The target is a ribbon-helix-helix domain-containing protein from Alphaproteobacteria: MSLIKRSFSLSGHRTSVALEPEFWTMLTNIASGQSQTLAQLIAMVDASRNPDRPLASALRVLALEAALRMAGIKQAEQS

The starting binder is an antibody Fv: VH: EVTLKESGPALVKPTQTLTLTCTFSGFSLNKVGLSLGWIRQPPGKALEWLANIFVNDNKFYNPSLKNRLTISKDTSKNQVVLTMTNMDPVDTATYYCARNEFFDLDVWGQGTMVTVSS VL: DIQMTQSPSSLSASVGDRVTITCLASEDINNLLAWYQQKPGKAPKLLIIAASNLASGVPSRFSGSGSGTDYTLTISSLQPEDFATYYCQQGGWRALTFGGGTKVEIK

Co-folded model of the target and the binder:
């Protein structure tokens, strides 16, 4: 399964993100459900992430967490 | 366990600024999919979302109230604070703090009733 | 901003009745819809996640269905503790919008 590359302008910086199609599909669903464009969601994730965490990693983890929530799977609470 | 508790004045005079504090425990506000926010409910009326704040200090406000609302957080105290300026009797409501996990509000505070009258 | 139209605004029903509540979204929300129950003087309680998944501890007589813009909450056999107001909700990151509520009253 090949990566799909998309480019975004984030805080005045051109950034390219490559993800598997399944992740792009989930991120698009998240954005649509929140009345946002995909670009707006990506910008929000970039602005909200721990700076030490690569954007692609943050997006894959976000997509996974959203999928688990949609399936009704509870995540452990952090202290 | 996760808990949220609202605190603030029960009575506010018209034109004054309302300040509400939500104190949370049992989790950290450290994930992108997680936020804390405020919802109000006038007596006998529907729920109205006011604002959310996220881990990286991103903030989102109800567009119809945006000019009157400020949300902030102090993670060292596990607190989120809402201020609402120029209060009016129509703003009389129960104010709830709630935790958003992606698409839903899974934990709610008990609410605090705020009455706006002379 | 997504608008949520909830119907009916109120209904009267008897214990044992099947109750159906509908929410219409102004645009496709991809099953990203929650349902809440609220009893007088209490905070809302989450019932349904992502249109169809029961939240923890919610009785199986509650179910959610729908897709796109049209969503339904069903109570298969109404119990005395189910007389409450029900709200649907979409959103997450930016704007949360609630339906106007459906008050379920004892007939």
């Amino acid at each position: 399964m090949s990566l799909i590359k998309r480019s975004f302008s984030l805080s005045g910086h051109r950034t390219s993100v490559a993800l598997e199609p399944e992740f792009w599909t989930m991120l698009t669903n998240i954005a649509s459900g929140q009345s946002q464009t995909l670009a707006q969601l990506i910008a929000m994730v970039d602005a909200s992430r721990n700076p030490d965490r690569p954007l692609a990693s943050a997006l894959r983890v976000l997509a996974l967490e959203a999928a688990l929530r949609m399936a009704g799977i509870k995540q452990a609470e952090q202290s | 366990e996760v808990t949220l508790k609202e605190s603030g004045p029960a009575l506010v005079k018209p034109t004054q600024t309302l300040t509400l504090t939500c104190t949370f425990s049992g989790f950290s506000l450290n994930k992108v999919g997680l936020s804390l926010g405020w919802i109000r409910q006038p007596p006998g009326k529907a729920l109205e979302w006011l604002a959310n704040i996220f881990v990286n200090d991103n903030k989102f406000y109800n567009p119809s109230l945006k000019n009157r609302l400020t949300i902030s957080k102090d993670t060292s105290k596990n607190q989120v604070v809402l201020t609402m300026t120029n209060m009016d009797p129509v703003d009389t409501a129960t104010y709830y703090c709630a935790r958003n996990e992606f698409f839903d509000l899974d934990v709610w505070g008990q609410g605090t009733m705020v009455t706006v009258s002379s | 901003d997504i608008q949520m139209t909830q119907s009916p605004s109120s209904l009267s029903a008897s214990v044992g009745d099947r109750v159906t509540i509908t929410c219409l979204a102004s645009e496709d929300i991809n099953n990203l819809l929650a349902w809440y129950q609220q009893k007088p003087g209490k905070a809302p309680k989450l019932l349904i996640i992502a249109a169809s998944n029961l939240a923890s501890g919610v009785p199986s007589r509650f179910s959610g269905s729908g897709s796109g813009t049209d969503y339904t909450l069903t109570i298969s056999s109404l119990q005395p503790e189910d007389f409450a107001t029900y709200y649907c909700q979409q959103g997450g990151w930016r704007a949360l919008t609630f339906g106007g509520g459906t008050k379920v009253e004892i007939k």

The site comprises target helices and a loop around Ser35 and Gln36. It combines nonpolar side chains, including Ile30, Met44, Leu62, Ala66 and Met70, with polar Gln34 and Ser48 and charged Arg69 and Glu77. All structures and binding effects described here are computed, and none is measured.

Binder residues are labelled heavy or light, and all others belong to the target. Numbering is sequential along each chain and follows no antibody scheme. Each mutant is made from and compared with the reference, the best design so far.

## Heavy F102N

With heavy F102N, in CDR-H3, predicted binding is reduced. The phenylalanine lies against Leu62, Glu65, Ala66 and Arg69 along one helix, whereas the mutant cannot be placed reliably on the target. A small polar amide is probably a poor cover for this largely nonpolar surface.

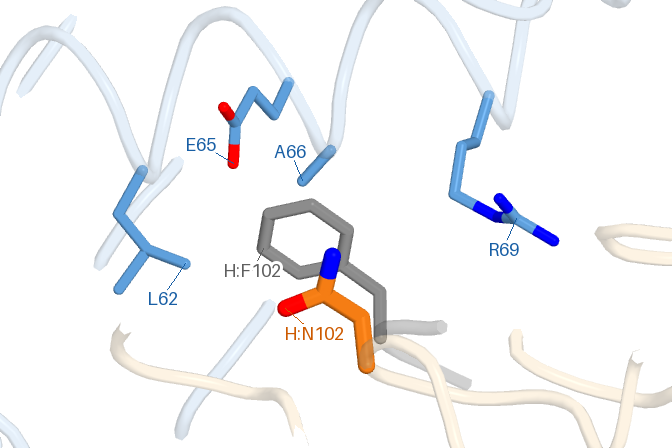
Heavy F102N beside Leu62, Glu65, Ala66 and Arg69, with the old side chain gray, the new one orange and target residues blue. Dashes in these pictures mark polar contacts in a single prediction; the text counts only contacts that most of the models share.

## Heavy G26H

Heavy G26H, in CDR-H1, leaves predicted binding essentially unchanged. Neither glycine nor histidine keeps up a contact with the target. Heavy Phe60 loses its packing against Met44, at no evident cost.

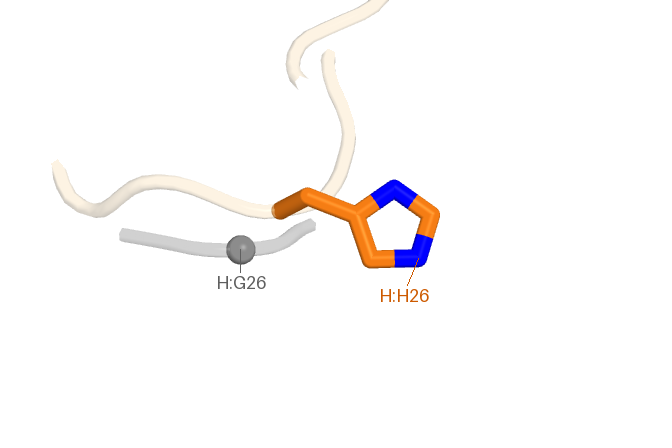
Heavy G26H, with no target residue near enough to draw.

## Heavy R99Y

Heavy R99Y, at the base of CDR-H3, greatly reduces predicted binding. The arginine forms a salt bridge with Glu77, and the tyrosine mutant has no dependable modelled placement. Loss of the charge pair is a likely cause, although a bulky ring here could also disturb the loop.

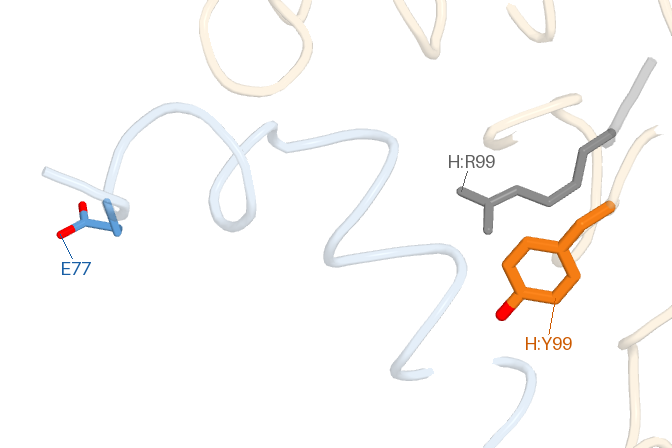
Heavy R99Y beside Glu77.

## Heavy F54H

Heavy F54H, in CDR-H2, improves predicted binding and gives a new reference. The phenylalanine has no persistent target contact, while histidine rests against Gln34 and hydrogen-bonds to its backbone. A smaller, more polar side chain plausibly suits this polar neighbourhood.

The binder also shifts on the target. Heavy Val55 and heavy Asn56 now meet Met44, and heavy Phe60 moves from Met44 to Ser35. Packing is lost between heavy Asn56 and Ser48, and between light Trp93 and Gln34.

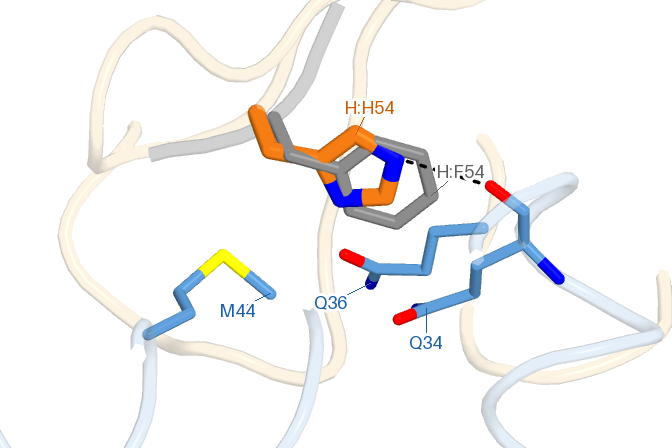
Heavy F54H beside Gln34, Gln36 and Met44, with the old binder laid onto the new pose.

## Heavy H54E

After heavy H54E, predicted binding is about the same. Glutamate gives up the Gln34 contacts and only grazes Met44. The binder shifts again, losing some packing on Met44 and Val45 but gaining, among other contacts, a salt bridge from heavy Asp106 to Arg69. These exchanges may balance, so the histidine's hydrogen bond does not appear indispensable. The reference keeps histidine.

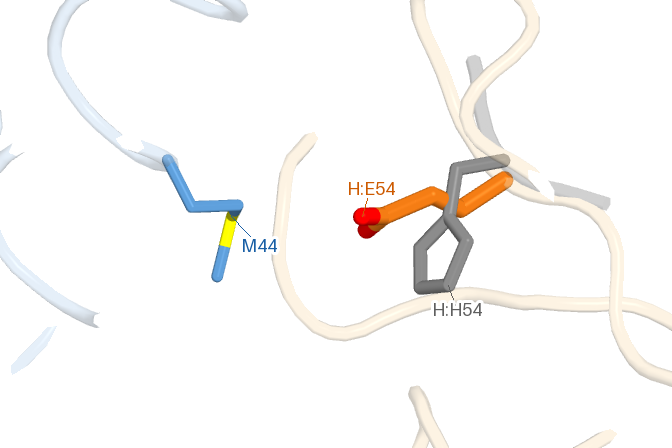
Heavy H54E beside Met44, with the old binder laid onto the new pose.

## Light W93L

Light W93L, in CDR-L3, makes no appreciable difference to predicted binding. In the starting design the tryptophan touches Gln34, Leu41, Met44 and Leu62, but in the reference it merely brushes Ser32, as does leucine. The large ring seems to contribute little in this orientation.

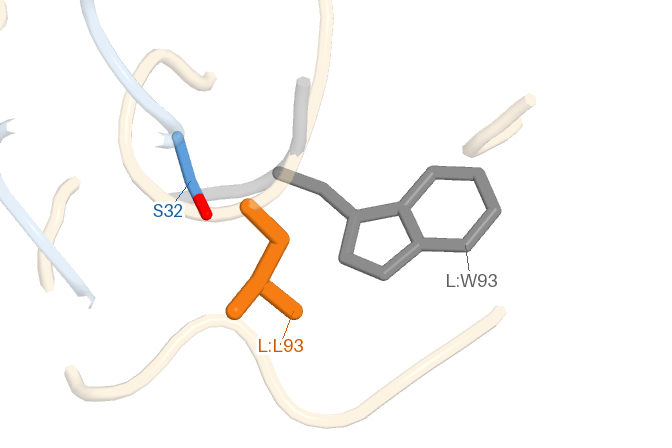
Light W93L beside Ser32.

## Heavy F60S

With heavy F60S, in CDR-H2, predicted binding is greatly improved. Phenylalanine only leans on Ser35 and Gln36, whereas serine stays against Ser35 and hydrogen-bonds both to its backbone and to Gln36. Further hydrogen bonds appear from heavy Ser35 to Gln34 and from heavy Asn100 to the Gly33 backbone, while heavy Val55 leaves Met44.

The small hydroxyl side chain probably lets the target loop settle closer and satisfies polar groups that a phenyl ring cannot. The substitution joins heavy F54H in the reference.

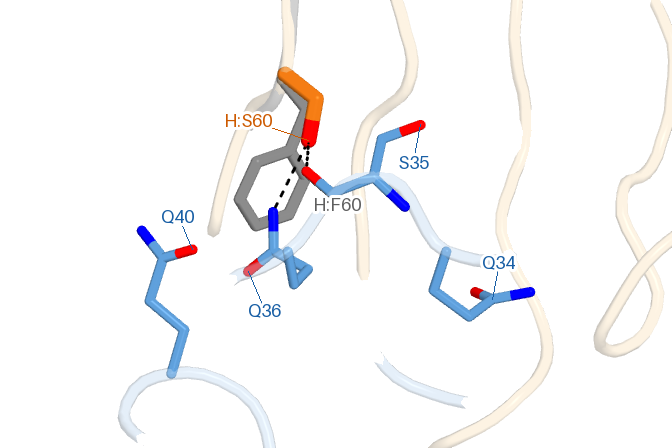
Heavy F60S beside the target's Gln34, Ser35, Gln36 and Gln40.

## Light W93G

Light W93G improves predicted binding and is carried forward. Tryptophan and glycine both make only glancing contact with Ser32, so the contacts do not explain the gain. Since leucine is neutral in the earlier reference, the benefit may come from glycine's backbone freedom or from removing the side chain altogether.

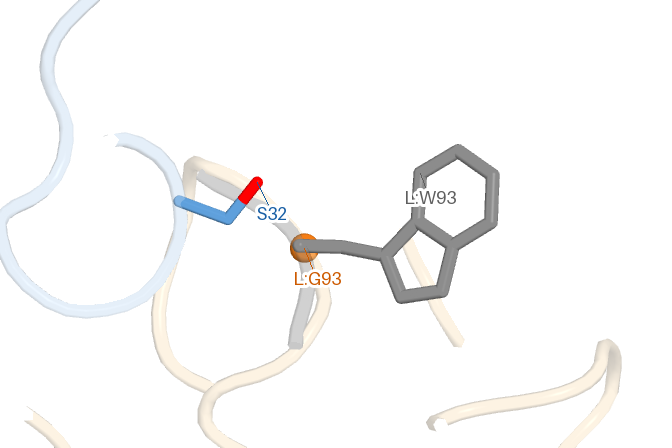
Light W93G beside Ser32.

## Light R94Q

Predicted binding holds level with light R94Q, in CDR-L3. Both residues hydrogen-bond to Ser35 through their own backbone. Arginine's packing against Ser35 and Gln36 gives way to a hydrogen bond with the Gln36 backbone, which suggests that the positive charge is dispensable. Arginine remains in the reference.

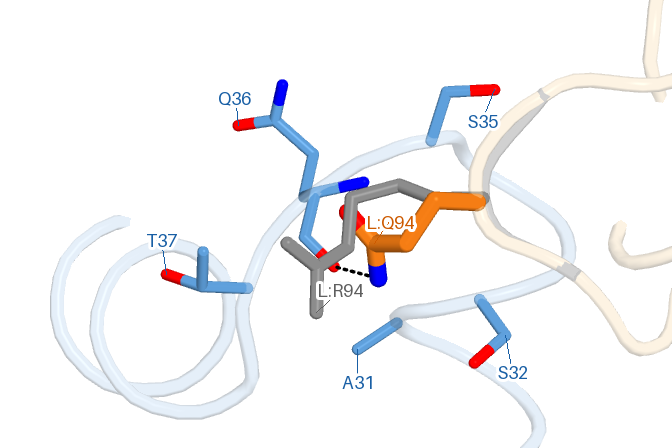
Light R94Q beside the target's Ala31, Ser32, Ser35, Gln36 and Thr37.

## Heavy H54Y

Heavy H54Y sharply reduces predicted binding. In the current reference, histidine hydrogen-bonds to both the backbone and side chain of Gln34 and fits against Gln34, Gln36 and Met44. Tyrosine keeps only the backbone bond and the Gln34 packing. Hydrogen bonds also disappear between heavy Ser35 and Gln34, heavy Asn56 and Ser48, and heavy Asn58 and Gln36.

Phenylalanine and tyrosine each fare worse than histidine, while glutamate matches it in an earlier reference. A six-membered ring may therefore be too bulky for this polar junction.

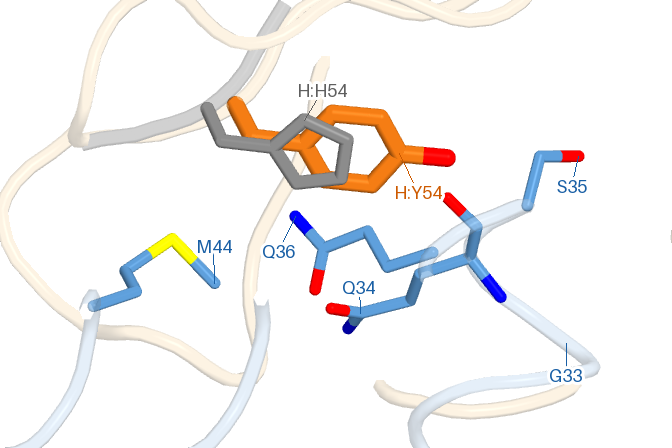
Heavy H54Y beside the target's Gly33, Gln34, Ser35, Gln36 and Met44.

## Heavy F102V

For heavy F102V, predicted binding is reduced. Valine retains contact with Ile30 and Arg69, and its backbone still bonds to Gln34, but it does not reach Leu62, Glu65 or Ala66. Heavy Glu101 also trades its salt bridge with Arg69 for a backbone hydrogen bond. Taken with the asparagine mutant, this suggests that the position needs the ring's reach, and that being nonpolar is not enough.

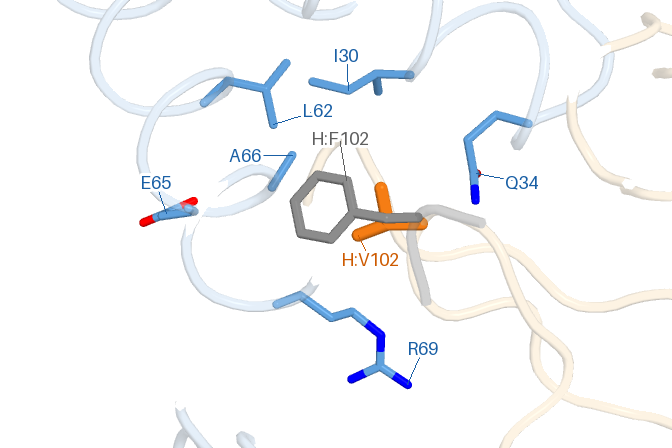
Heavy F102V beside Ile30, Gln34, Leu62, Glu65, Ala66 and Arg69.

## Heavy N30S

Heavy N30S, in CDR-H1, leaves predicted binding much as it is. Asparagine just skims Ser79 at the target's C-terminus, and serine has no lasting contact. So marginal a touch probably adds little.

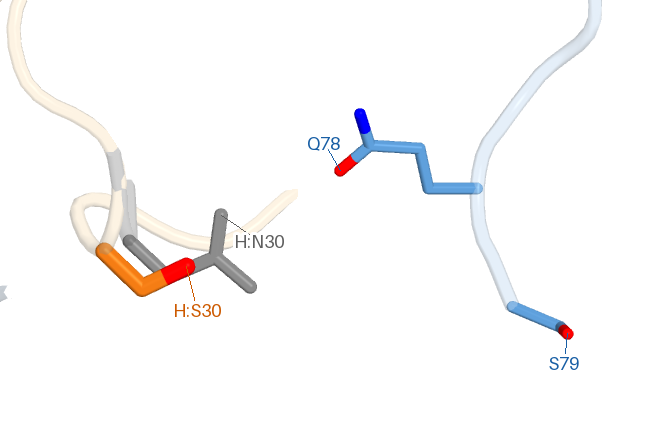
Heavy N30S beside Gln78 and Ser79.

## Light I49Y

With the framework substitution light I49Y, predicted binding is effectively unchanged. Tyrosine preserves isoleucine's contact with Arg69 and extends to Gly72, but light Asn53 no longer lies against Ala71. The gain and loss may cancel.

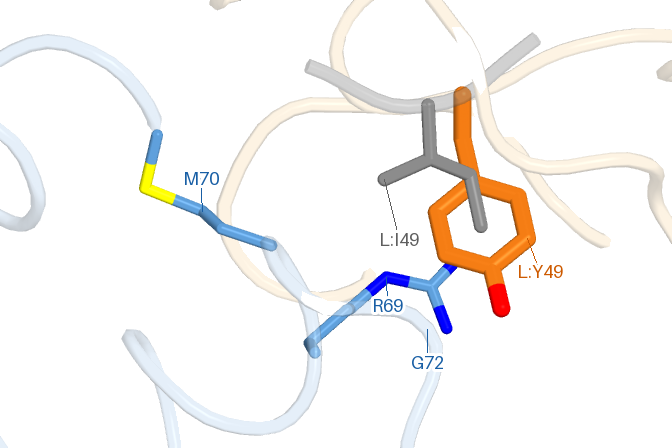
Light I49Y beside Arg69, Met70 and Gly72.

## Heavy N58Y

Heavy N58Y, in CDR-H2, is about neutral for predicted binding. Asparagine hydrogen-bonds to Gln36 and touches Met44, while tyrosine covers Ala43 and Met44 without that bond. Heavy Asn56 also loses its bond to the Met44 backbone. Broader nonpolar contact may offset the polar losses.

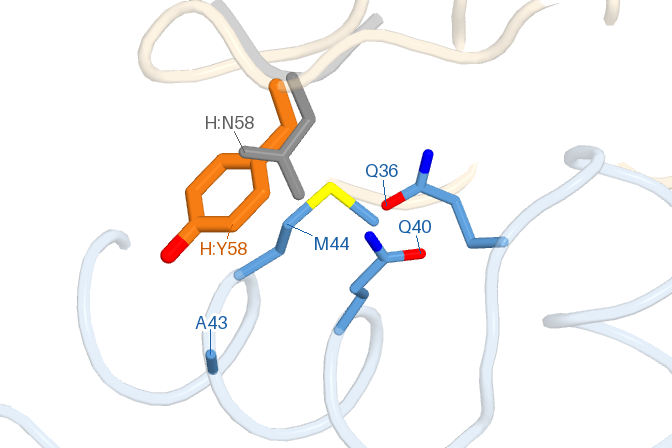
Heavy N58Y beside Gln36, Gln40, Ala43 and Met44.

## Heavy S28E

Predicted binding is little changed by heavy S28E, in CDR-H1. Serine lightly brushes Gln78 and Ser79, and glutamate finds no stable partner on the target. The hydrogen bond from heavy Asn56 to Ser48 is lost without a clear penalty.

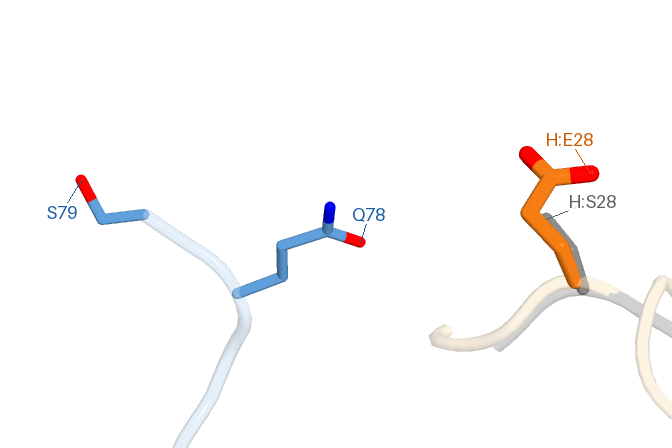
Heavy S28E beside Gln78 and Ser79.

## The resulting design

The best design carries heavy F54H, heavy F60S and light W93G, and its predicted binding is greatly improved over the start, with a confidently modelled interface: VH: EVTLKESGPALVKPTQTLTLTCTFSGFSLNKVGLSLGWIRQPPGKALEWLANIHVNDNKSYNPSLKNRLTISKDTSKNQVVLTMTNMDPVDTATYYCARNEFFDLDVWGQGTMVTVSS VL: DIQMTQSPSSLSASVGDRVTITCLASEDINNLLAWYQQKPGKAPKLLIIAASNLASGVPSRFSGSGSGTDYTLTISSLQPEDFATYYCQQGGGRALTFGGGTKVEIK

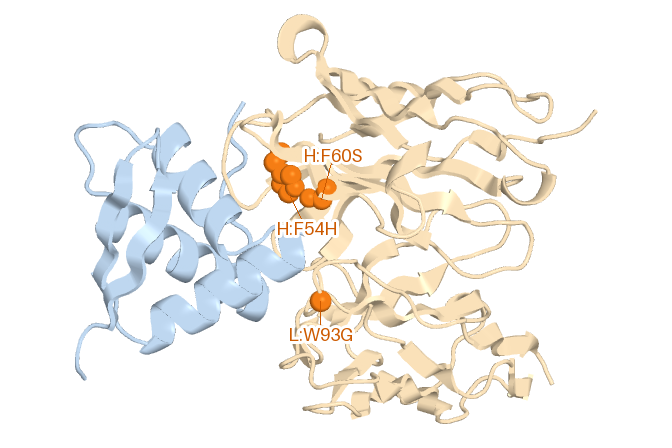
The whole final complex, with the target pale blue, the binder pale orange and the side chains that differ from the start as orange spheres.

## What the target asks of a binder

The predictions favor a CDR-H3 that combines broad nonpolar contact with complementary charge. Heavy position 102 does best with phenylalanine spanning Ile30 and the helix from Leu62 to Arg69, and heavy position 99 with arginine facing Glu77. Heavy Phe103 extends the packing to Met70, and heavy Glu101 and heavy Asp104 pair with Arg69, although no mutant tests these three directly.

Opposite Gln34, Ser35 and Gln36, the predictions favor compact hydrogen-bonding side chains: histidine at heavy 54 and especially serine at heavy 60. Glycine is preferred nearby at light 93. The substitutions tried at heavy 26, 28, 30 and 58 and at light 49 and 94 are tolerated but bring no predicted gain. The choices to avoid are phenylalanine or tyrosine at heavy 54, phenylalanine at heavy 60, tyrosine in place of heavy Arg99, and a short side chain at heavy 102.